# Shaping a nanobody interface on an EthD domain

A lone tryptophan, set in a helix, marks the binding site on this target, an EthD domain-containing protein from Eurotiomycetes. The site also takes in a strand bearing two isoleucines and a loop bearing a lysine.

Target sequence: MASTKIVTVVAYPSTTKDGQPARFDMDYYLKTHMGELIERDWRPFGMRKWTVESFPSELSLTGQTPPYIAAATIEWDNIDDFKNALTKGSEASAKDVANYTNVTPEIIIGKVTGSSAA

Starting nanobody: EVQLVESGGRLVRTGGSLRLSCAASGFLAYINQFGWFRQAPGKEREVVAAIDTNYDNTWHADSVKGRFTISRDNAKNTVYLQMNSLKPEDTAVYYCAASFVKSLLESDYAYWGQGTQVTVSS

Modelled complex:
């Protein structure tokens, strides 16, 4: 059986500390932050598939602002690969956060414990 | 990389007050929580307070609640521990630590300072 994969969710709150709406430049995030910096600096440490999700208010079932404006969901073969990417490969990407957002990303680490074929 | 440097530990009398500082440097964008830990002689290191970086929400251990207050100054990248009504049992080496995730578990903290000694005399 394949070993259990790790998922990390890098989620951006929709509200700043002062209660203001978050700023998030999705085009920059996809093209430069993820497509250039993270691909260059995290892929060598074992980053697998990533997806980026947006959470626009028009999709809210309650009419309330979603708690997050965006997230990246990233697969890894194991937690040590992610830890190495964070500690050894993140100088440029950490510096770049201010270029696309005014909030601090929250990081959630999980195990993939199930999936479907389709 | 992240570096943490504590300062402010010294000898104080019972009932006294002391403020510890932790200067954080490096690229802090992925740090989600700072914590203060302490290790008394012969004891395991324990978390005493934590503060998240998004909203400055704080947590304090029951043993220090009402006496210690964690805070931070974003402009200076500095985390503080205000310690009031000090008791001899507060004598310990105090450590500043930083984590990529919000947690009270020592093992989740990736970066640590060298520690600062606080001694509370009778």
């Amino acid at each position: 059986m394949a070993s259990t994969k790790i998922v990390t969710v890098v989620a951006y709150p929709s509200t700043t500390k002062d209660g203001q709406p978050a700023r998030f430049d999705m085009d920059y995030y996809l093209k430069t932050h993820m497509g250039e910096l993270i691909e260059r600096d995290w892929r060598p440490f074992g980053m697998r598939k990533w997806t980026v999700e947006s959470f626009p208010s028009e999709l809210s079932l309650t009419g309330q602002t979603p708690p997050y404006i965006a997230a990246a969901t990233i697969e890894w073969d194991n937690i040590d690969d992610f830890k190495n990417a964070l500690t050894k490969g993140s100088e440029a990407s950490a510096k770049d956060v201010a270029n696309y957002t005014n909030v601090t990303p929250e990081i959630i680490i999980g195990k993939v414990t199930g999936s479907s074929a389709a | 990389e992240v570096q943490l440097v504590e300062s402010g530990g010294r000898l104080v009398r019972t009932g006294g007050s002391l403020r510890l500082s932790c200067a954080a440097s490096g690229f802090l964008a992925y740090i989600n929580q700072f914590g203060w830990f302490r290790q008394a002689p012969g004891k395991e290191r324990e978390v005493v307070a934590a503060i998240d970086t998004n909203y400055d929400n704080t947590w304090h251990a029951d043993s220090v609640k009402g006496r210690f207050t964690i805070s931070r100054d974003n402009a200076k990248n500095t985390v503080y521990l205000q310690m009031n009504s000090l008791k001899p049992e507060d004598t310990a080496v105090y450590y500043c630590a930083a984590s990529f995730v919000k947690s009270l578990l020592e093992s989740d903290y990736a970066y640590w300072g060298q520690g600062t000694q606080v001694t509370v005399s009778s």

All structures and binding changes here come from a model's assessment of each variant's interface, so they are computed rather than measured. Numbering is sequential along each chain and follows no antibody scheme. Replacements are always in the binder, and each trial is compared with the baseline, the best design so far.

## The helical pocket and neighbouring strand

In trial 1, p.Tyr30Thr + p.Thr53Ser gives a far looser predicted binder than the starting design. Tyr30 in CDR1 normally nestles among target Trp42, Leu86, Ser90, Ser93, Ala94 and Pro105 and hydrogen-bonds to Ser93, whereas Thr53 in CDR2 only grazes target Thr104. The variant cannot be placed reliably, perhaps because threonine cannot fill the pocket as the ring does.

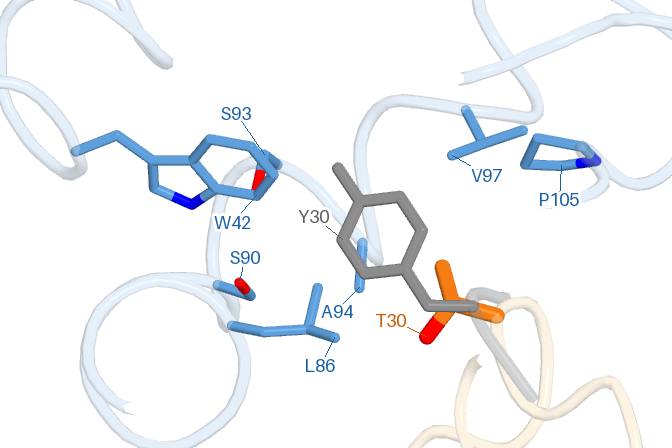
Close-up of p.Tyr30Thr, with the old side chain gray, the new one orange, and target residues including Trp42, Leu86 and Ser93 blue. Here and below, any dashes link polar atoms that lie close in one sampled model; the discussion ignores those that don't recur across predictions.

With p.Thr53Ile + p.Val101Leu + p.Tyr111Leu in place, the trial 2 binder is predicted to underperform the baseline. In CDR3, Val101 rests against target Ile107 and Ile109, while Tyr111 merely brushes target Thr87. Leucine may fit the strand less neatly than valine, but no dependable structure emerges to show this.

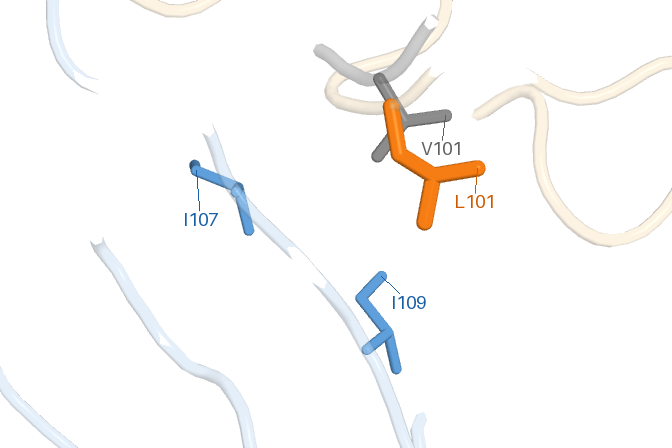
Replacement p.Val101Leu beside target Ile107 and Ile109.

Trial 3, p.Phe27His + p.Asn54His, modelled in complex with the target, is seemingly a stronger binder and becomes the baseline. His27 in CDR1 keeps phenylalanine's contact with target Glu91 and adds Ser90 and Ala94. His54 in CDR2 retains the contacts with target Thr104, exchanges a hydrogen bond to Glu106 for packing, and bonds to the Pro105 backbone. Binder Asn32 also gains a hydrogen bond to the target's Ile107 backbone. Either histidine could be responsible.

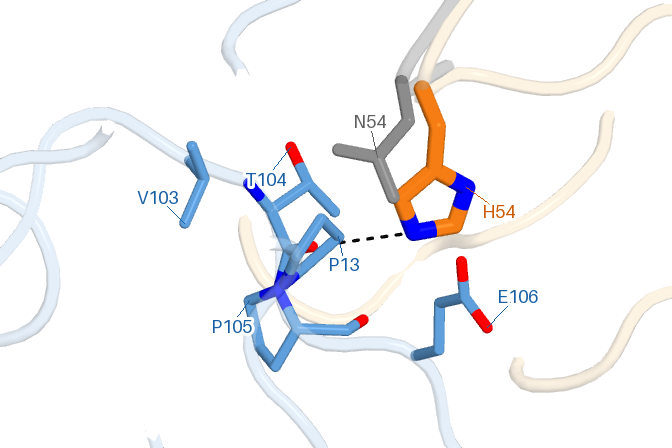
Replacement p.Asn54His beside target Thr104, Pro105 and Glu106.

Trial 4, p.Tyr30Arg + p.Ile31Tyr + p.Tyr55Phe, is dropped: predicted binding is much worse. In the baseline, Ile31 skims target Thr104, and Tyr55 lies against target Lys17 while bonding to the Thr15 backbone. The new arrangement is uncertain, but a charge in Tyr30's largely nonpolar pocket and a missing hydroxyl at 55 are both plausible costs.

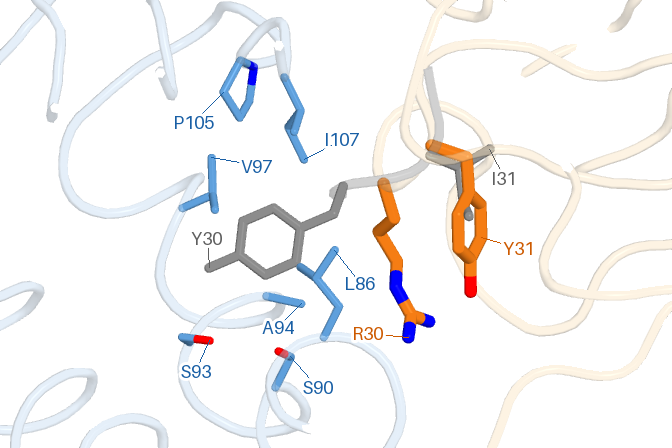
Replacements p.Tyr30Arg + p.Ile31Tyr, laid onto the earlier design's pose, near target Leu86, Ser93 and Pro105.

Trial 5 evaluates p.Tyr30Leu + p.Tyr111Thr, and the result is a far looser predicted binder. Tyr111 only skirts target Leu86 and Thr87, so suspicion falls on position 30, although the complex is unresolved. Leucine is hydrophobic but offers neither a flat ring nor a hydroxyl for target Ser93.

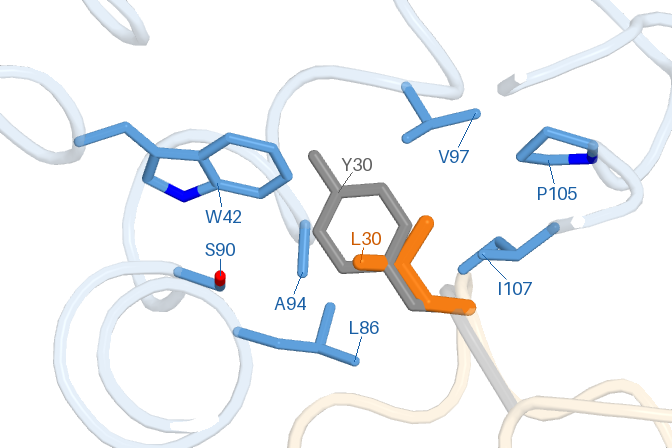
Replacement p.Tyr30Leu among target Trp42, Leu86 and Ile107.

## The CDR3 patch

With p.Asp56Gly + p.Phe100Ile in place, trial 6 is predicted to fall far below the baseline. Asp56 in CDR2 ordinarily forms a salt bridge with target Lys17, and Phe100 in CDR3 covers target Leu86 and Thr87. Losing either the charge or the broad ring could explain why the variant finds no convincing position.

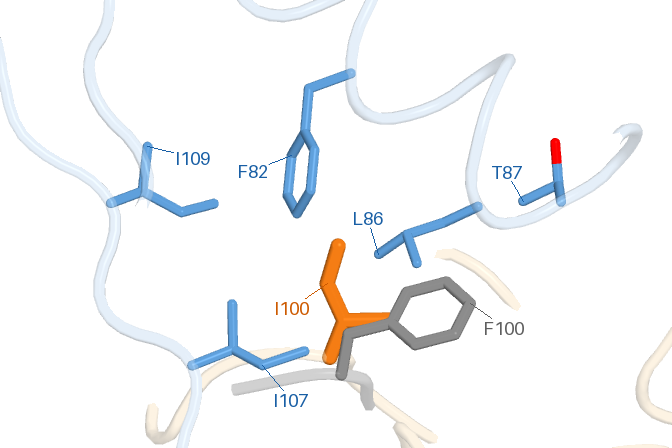
Replacement p.Phe100Ile near target Phe82, Leu86 and Thr87.

Trial 7, p.Phe100Leu + p.Val101Ala, is much weaker as modelled. Both side chains shrink, probably thinning the hydrophobic patch that spans target Leu86, Thr87, Ile107 and Ile109. Their new contacts cannot be assigned.

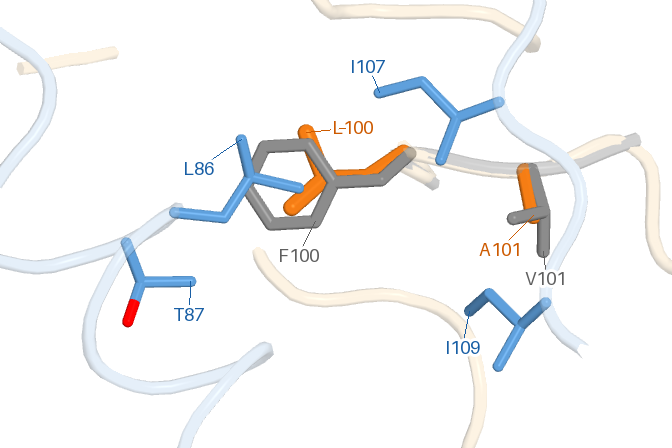
Replacements p.Phe100Leu + p.Val101Ala facing target Leu86, Thr87, Ile107 and Ile109.

## The target's exposed backbone

Trial 8, p.His27Phe + p.Asn32Gln + p.His54Asn, is set aside, with far worse predicted binding. Besides removing both histidines, it lengthens Asn32, the CDR1 amide that bonds to the backbone of target Pro105 and Ile107. Hydrogen bonds are sensitive to distance, so glutamine may overreach, though no trustworthy complex is obtained.

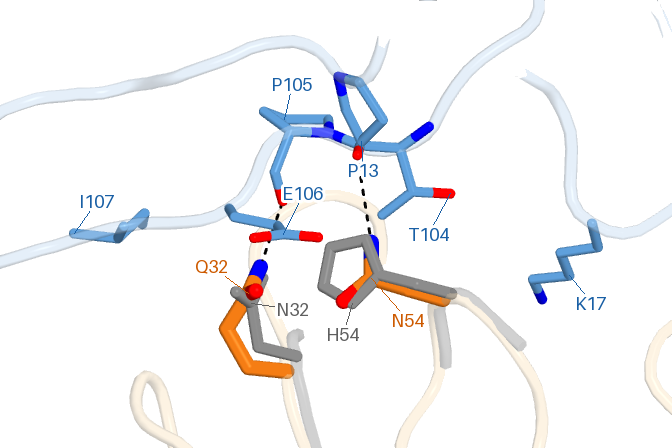
Replacements p.His54Asn + p.Asn32Gln along target Thr104, Pro105, Glu106 and Ile107.

Trial 9 evaluates p.His27Phe + p.His54Asn + p.Ala110Asp, and the computed binding is far looser. Phe27 loses target Ser90, and Asn54 loses the bond to target Pro105. Binder Asn32 and Val101 both release target Ile107, and Tyr30 stops packing against target Ser93. Asp110 in CDR3 forms a salt bridge with target Lys83 where alanine has no lasting contact, but this apparently cannot compensate.

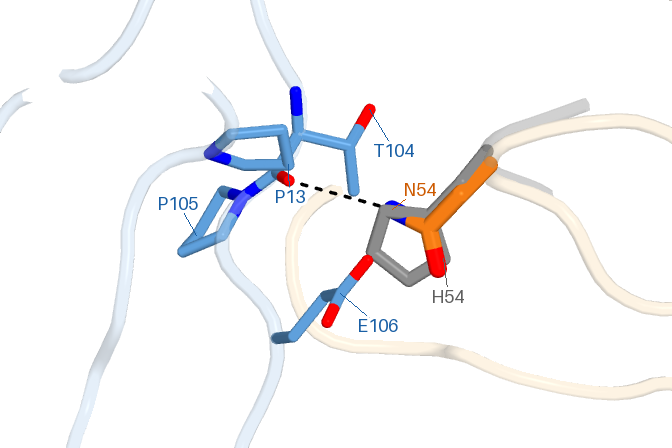
Replacement p.His54Asn beside target Thr104, Pro105 and Glu106.

With p.Gln33Leu + p.His54Asn + p.Asp56Gly, trial 10 is expected to trail the baseline badly. Binder Gln33 has no consistent target partner, whereas the other replacements remove the ring against target Thr104 and Glu106 and the charge facing Lys17. A weakened CDR2 is plausible, but the variant's placement is uncertain.

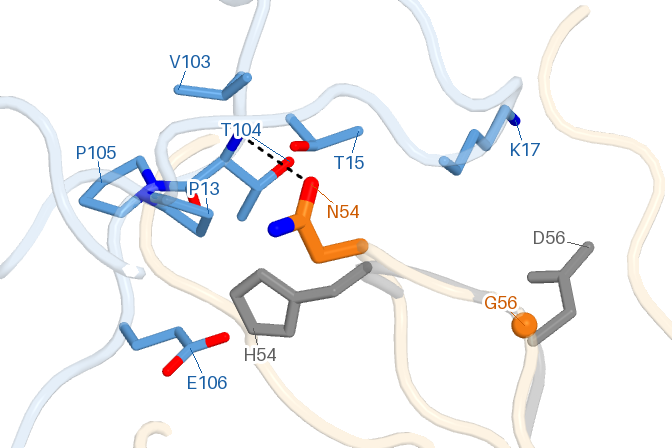
Replacements p.His54Asn + p.Asp56Gly near target Lys17, Thr104 and Glu106.

Trial 11, p.Tyr30Met + p.His54Ala, is modelled as a much weaker binder, with no settled orientation. Flexible methionine cannot reproduce tyrosine's bond to target Ser93, and alanine is probably too short to cover target Thr104 and Glu106.

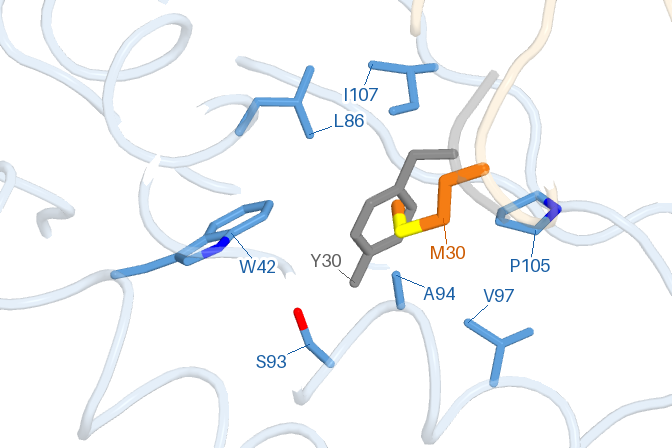
Replacement p.Tyr30Met among target Trp42, Leu86 and Ser93.

## The lysine loop and the helical face

Trial 12, p.His54Ile + p.Tyr55Arg + p.Ser99Ala, is kept as the new baseline: predicted binding is far better. Ile54 gives up histidine's hydrogen bonds yet still packs against target Thr104 and Glu106, suggesting that shape can suffice here. Arg55 leaves tyrosine's contact with target Lys17 and bonds to the Thr15 side chain and the Thr15 and Thr16 backbones, as suits a residue rich in donors. Position 99 in CDR3 has no stable contact before or after. The three contributions cannot be separated.

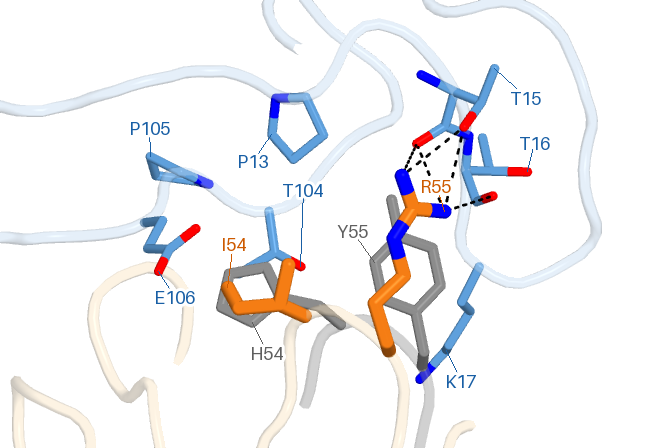
Replacements p.His54Ile + p.Tyr55Arg near target Thr15, Thr16, Thr104 and Glu106.

Trial 13 evaluates p.His27Phe + p.Ala29Gly + p.Ala110Asp, and the result is a looser predicted binder. Phe27 trades target Ala94 for Lys95. Ala29 in CDR1 sits against target Ala94 and Val97, whereas glycine scarcely reaches the surface. The lost packing may outweigh Asp110's salt bridge to target Lys83 and a new hydrogen bond from Tyr30 to target His33.

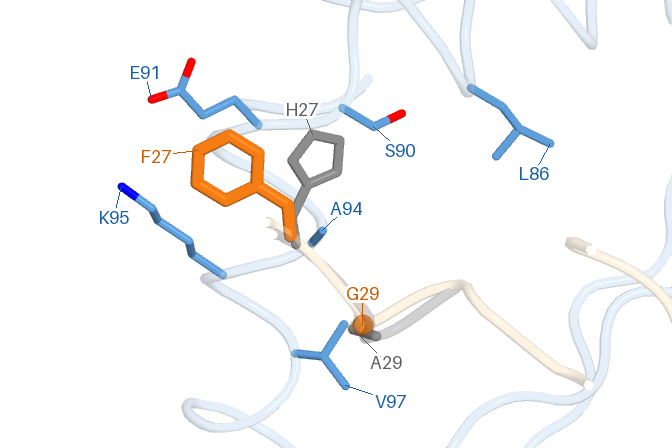
Replacements p.His27Phe + p.Ala29Gly along target Glu91, Ala94, Lys95 and Val97.

With p.Tyr30Met + p.Asn32Trp + p.Phe100Tyr in place, trial 14 is predicted to underperform by a wide margin. It removes the pocket's tyrosine, puts a bulky ring where an amide meets the target backbone, and adds a hydroxyl to the ring facing target Leu86. Without a reliable structure, any of these could be the cause.

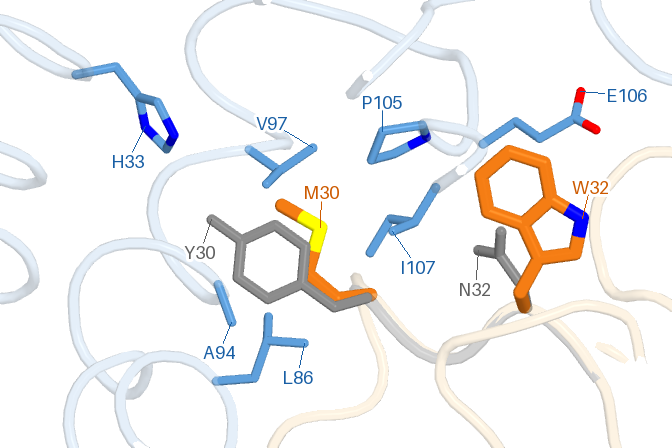
Replacements p.Tyr30Met + p.Asn32Trp, laid onto the earlier design's pose, near target Leu86, Pro105 and Ile107.

Trial 15, p.His27Phe + p.Arg55Tyr, binds about equally well as modelled, and the baseline stays. Phe27 keeps target Glu91 and Ala94 and adds Lys95. Tyr55 exchanges arginine's hydrogen bonds for packing against target Lys17, which gains a backbone hydrogen bond from binder Thr53 but loses its packing with Asp56. Both positions seem tolerant, although opposing effects could cancel.

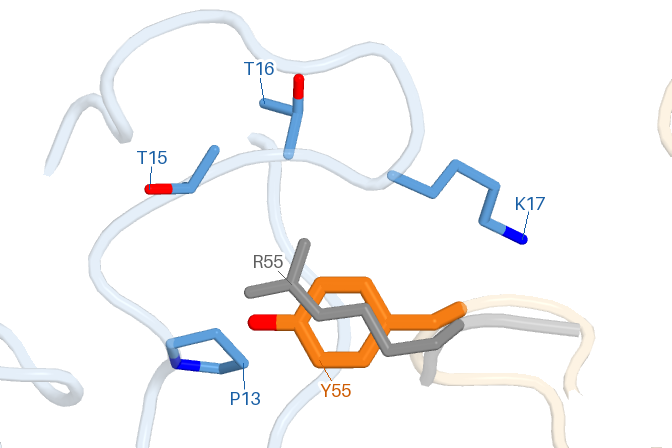
Replacement p.Arg55Tyr beside target Pro13, Thr15, Thr16 and Lys17.

Trial 16, p.Ala29Gly + p.Ile54Asn + p.Arg55Tyr, is dropped: expected binding is far worse. Gly29 only grazes the helix, and Asn54 bonds to the target's Thr104 backbone but loses Glu106. Tyr55 meets target Pro13, Thr15, Thr16 and Lys17, and Tyr30 gains target His33 and Val97. However, Tyr30 and Asn32 lose target Ile107, and Val101 loses target Ile109. Because Tyr55 is tolerated in trial 15, Gly29 and Asn54 are the likelier causes.

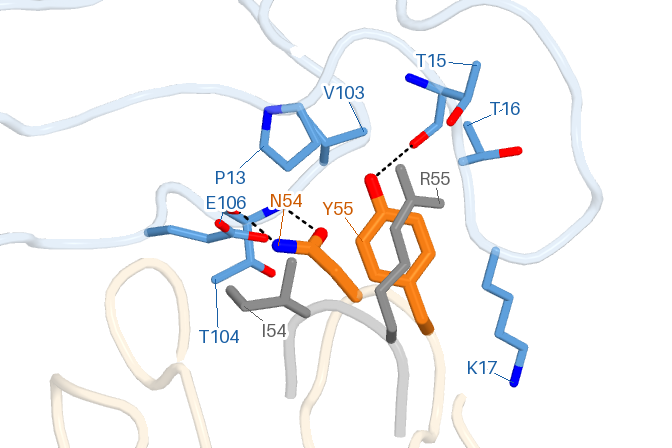
Replacements p.Arg55Tyr + p.Ile54Asn near target Thr15, Lys17, Thr104 and Glu106.

## The whole interface

The best design comes from trial 12. It carries p.Phe27His + p.Asn54Ile + p.Tyr55Arg + p.Ser99Ala, has a confidently modelled interface, and is predicted to bind far better than the start.

Final sequence: EVQLVESGGRLVRTGGSLRLSCAASGHLAYINQFGWFRQAPGKEREVVAAIDTIRDNTWHADSVKGRFTISRDNAKNTVYLQMNSLKPEDTAVYYCAAAFVKSLLESDYAYWGQGTQVTVSS

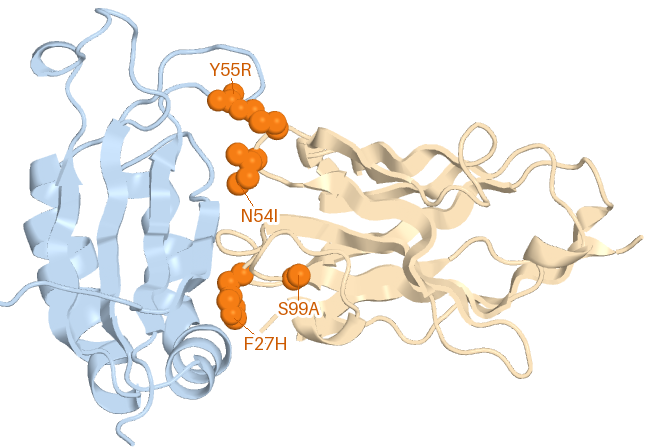
The final complex, with the target pale blue, the binder pale orange, and side chains that differ from the start as orange spheres.

For this target, the predictions favor a binder with tyrosine at 30 to fill the pocket beside target Trp42, alanine at 29 against the helix, and asparagine at 32 to bond to the exposed backbone. In CDR3 they favor the hydrophobic pair Phe100 and Val101. In CDR2 they favor a side chain that packs well at 54, such as isoleucine, and Asp56 opposite target Lys17. Binder Lys102 pairs with target Glu106 but is never varied. Histidine or phenylalanine appears acceptable at 27, as does arginine or tyrosine at 55.

Every trial combines replacements, so these preferences remain inferences. The predictions argue against non-aromatic residues at 30, glycine at 29 or 56, larger residues at 32, asparagine at 54, and a smaller hydrophobic patch in CDR3.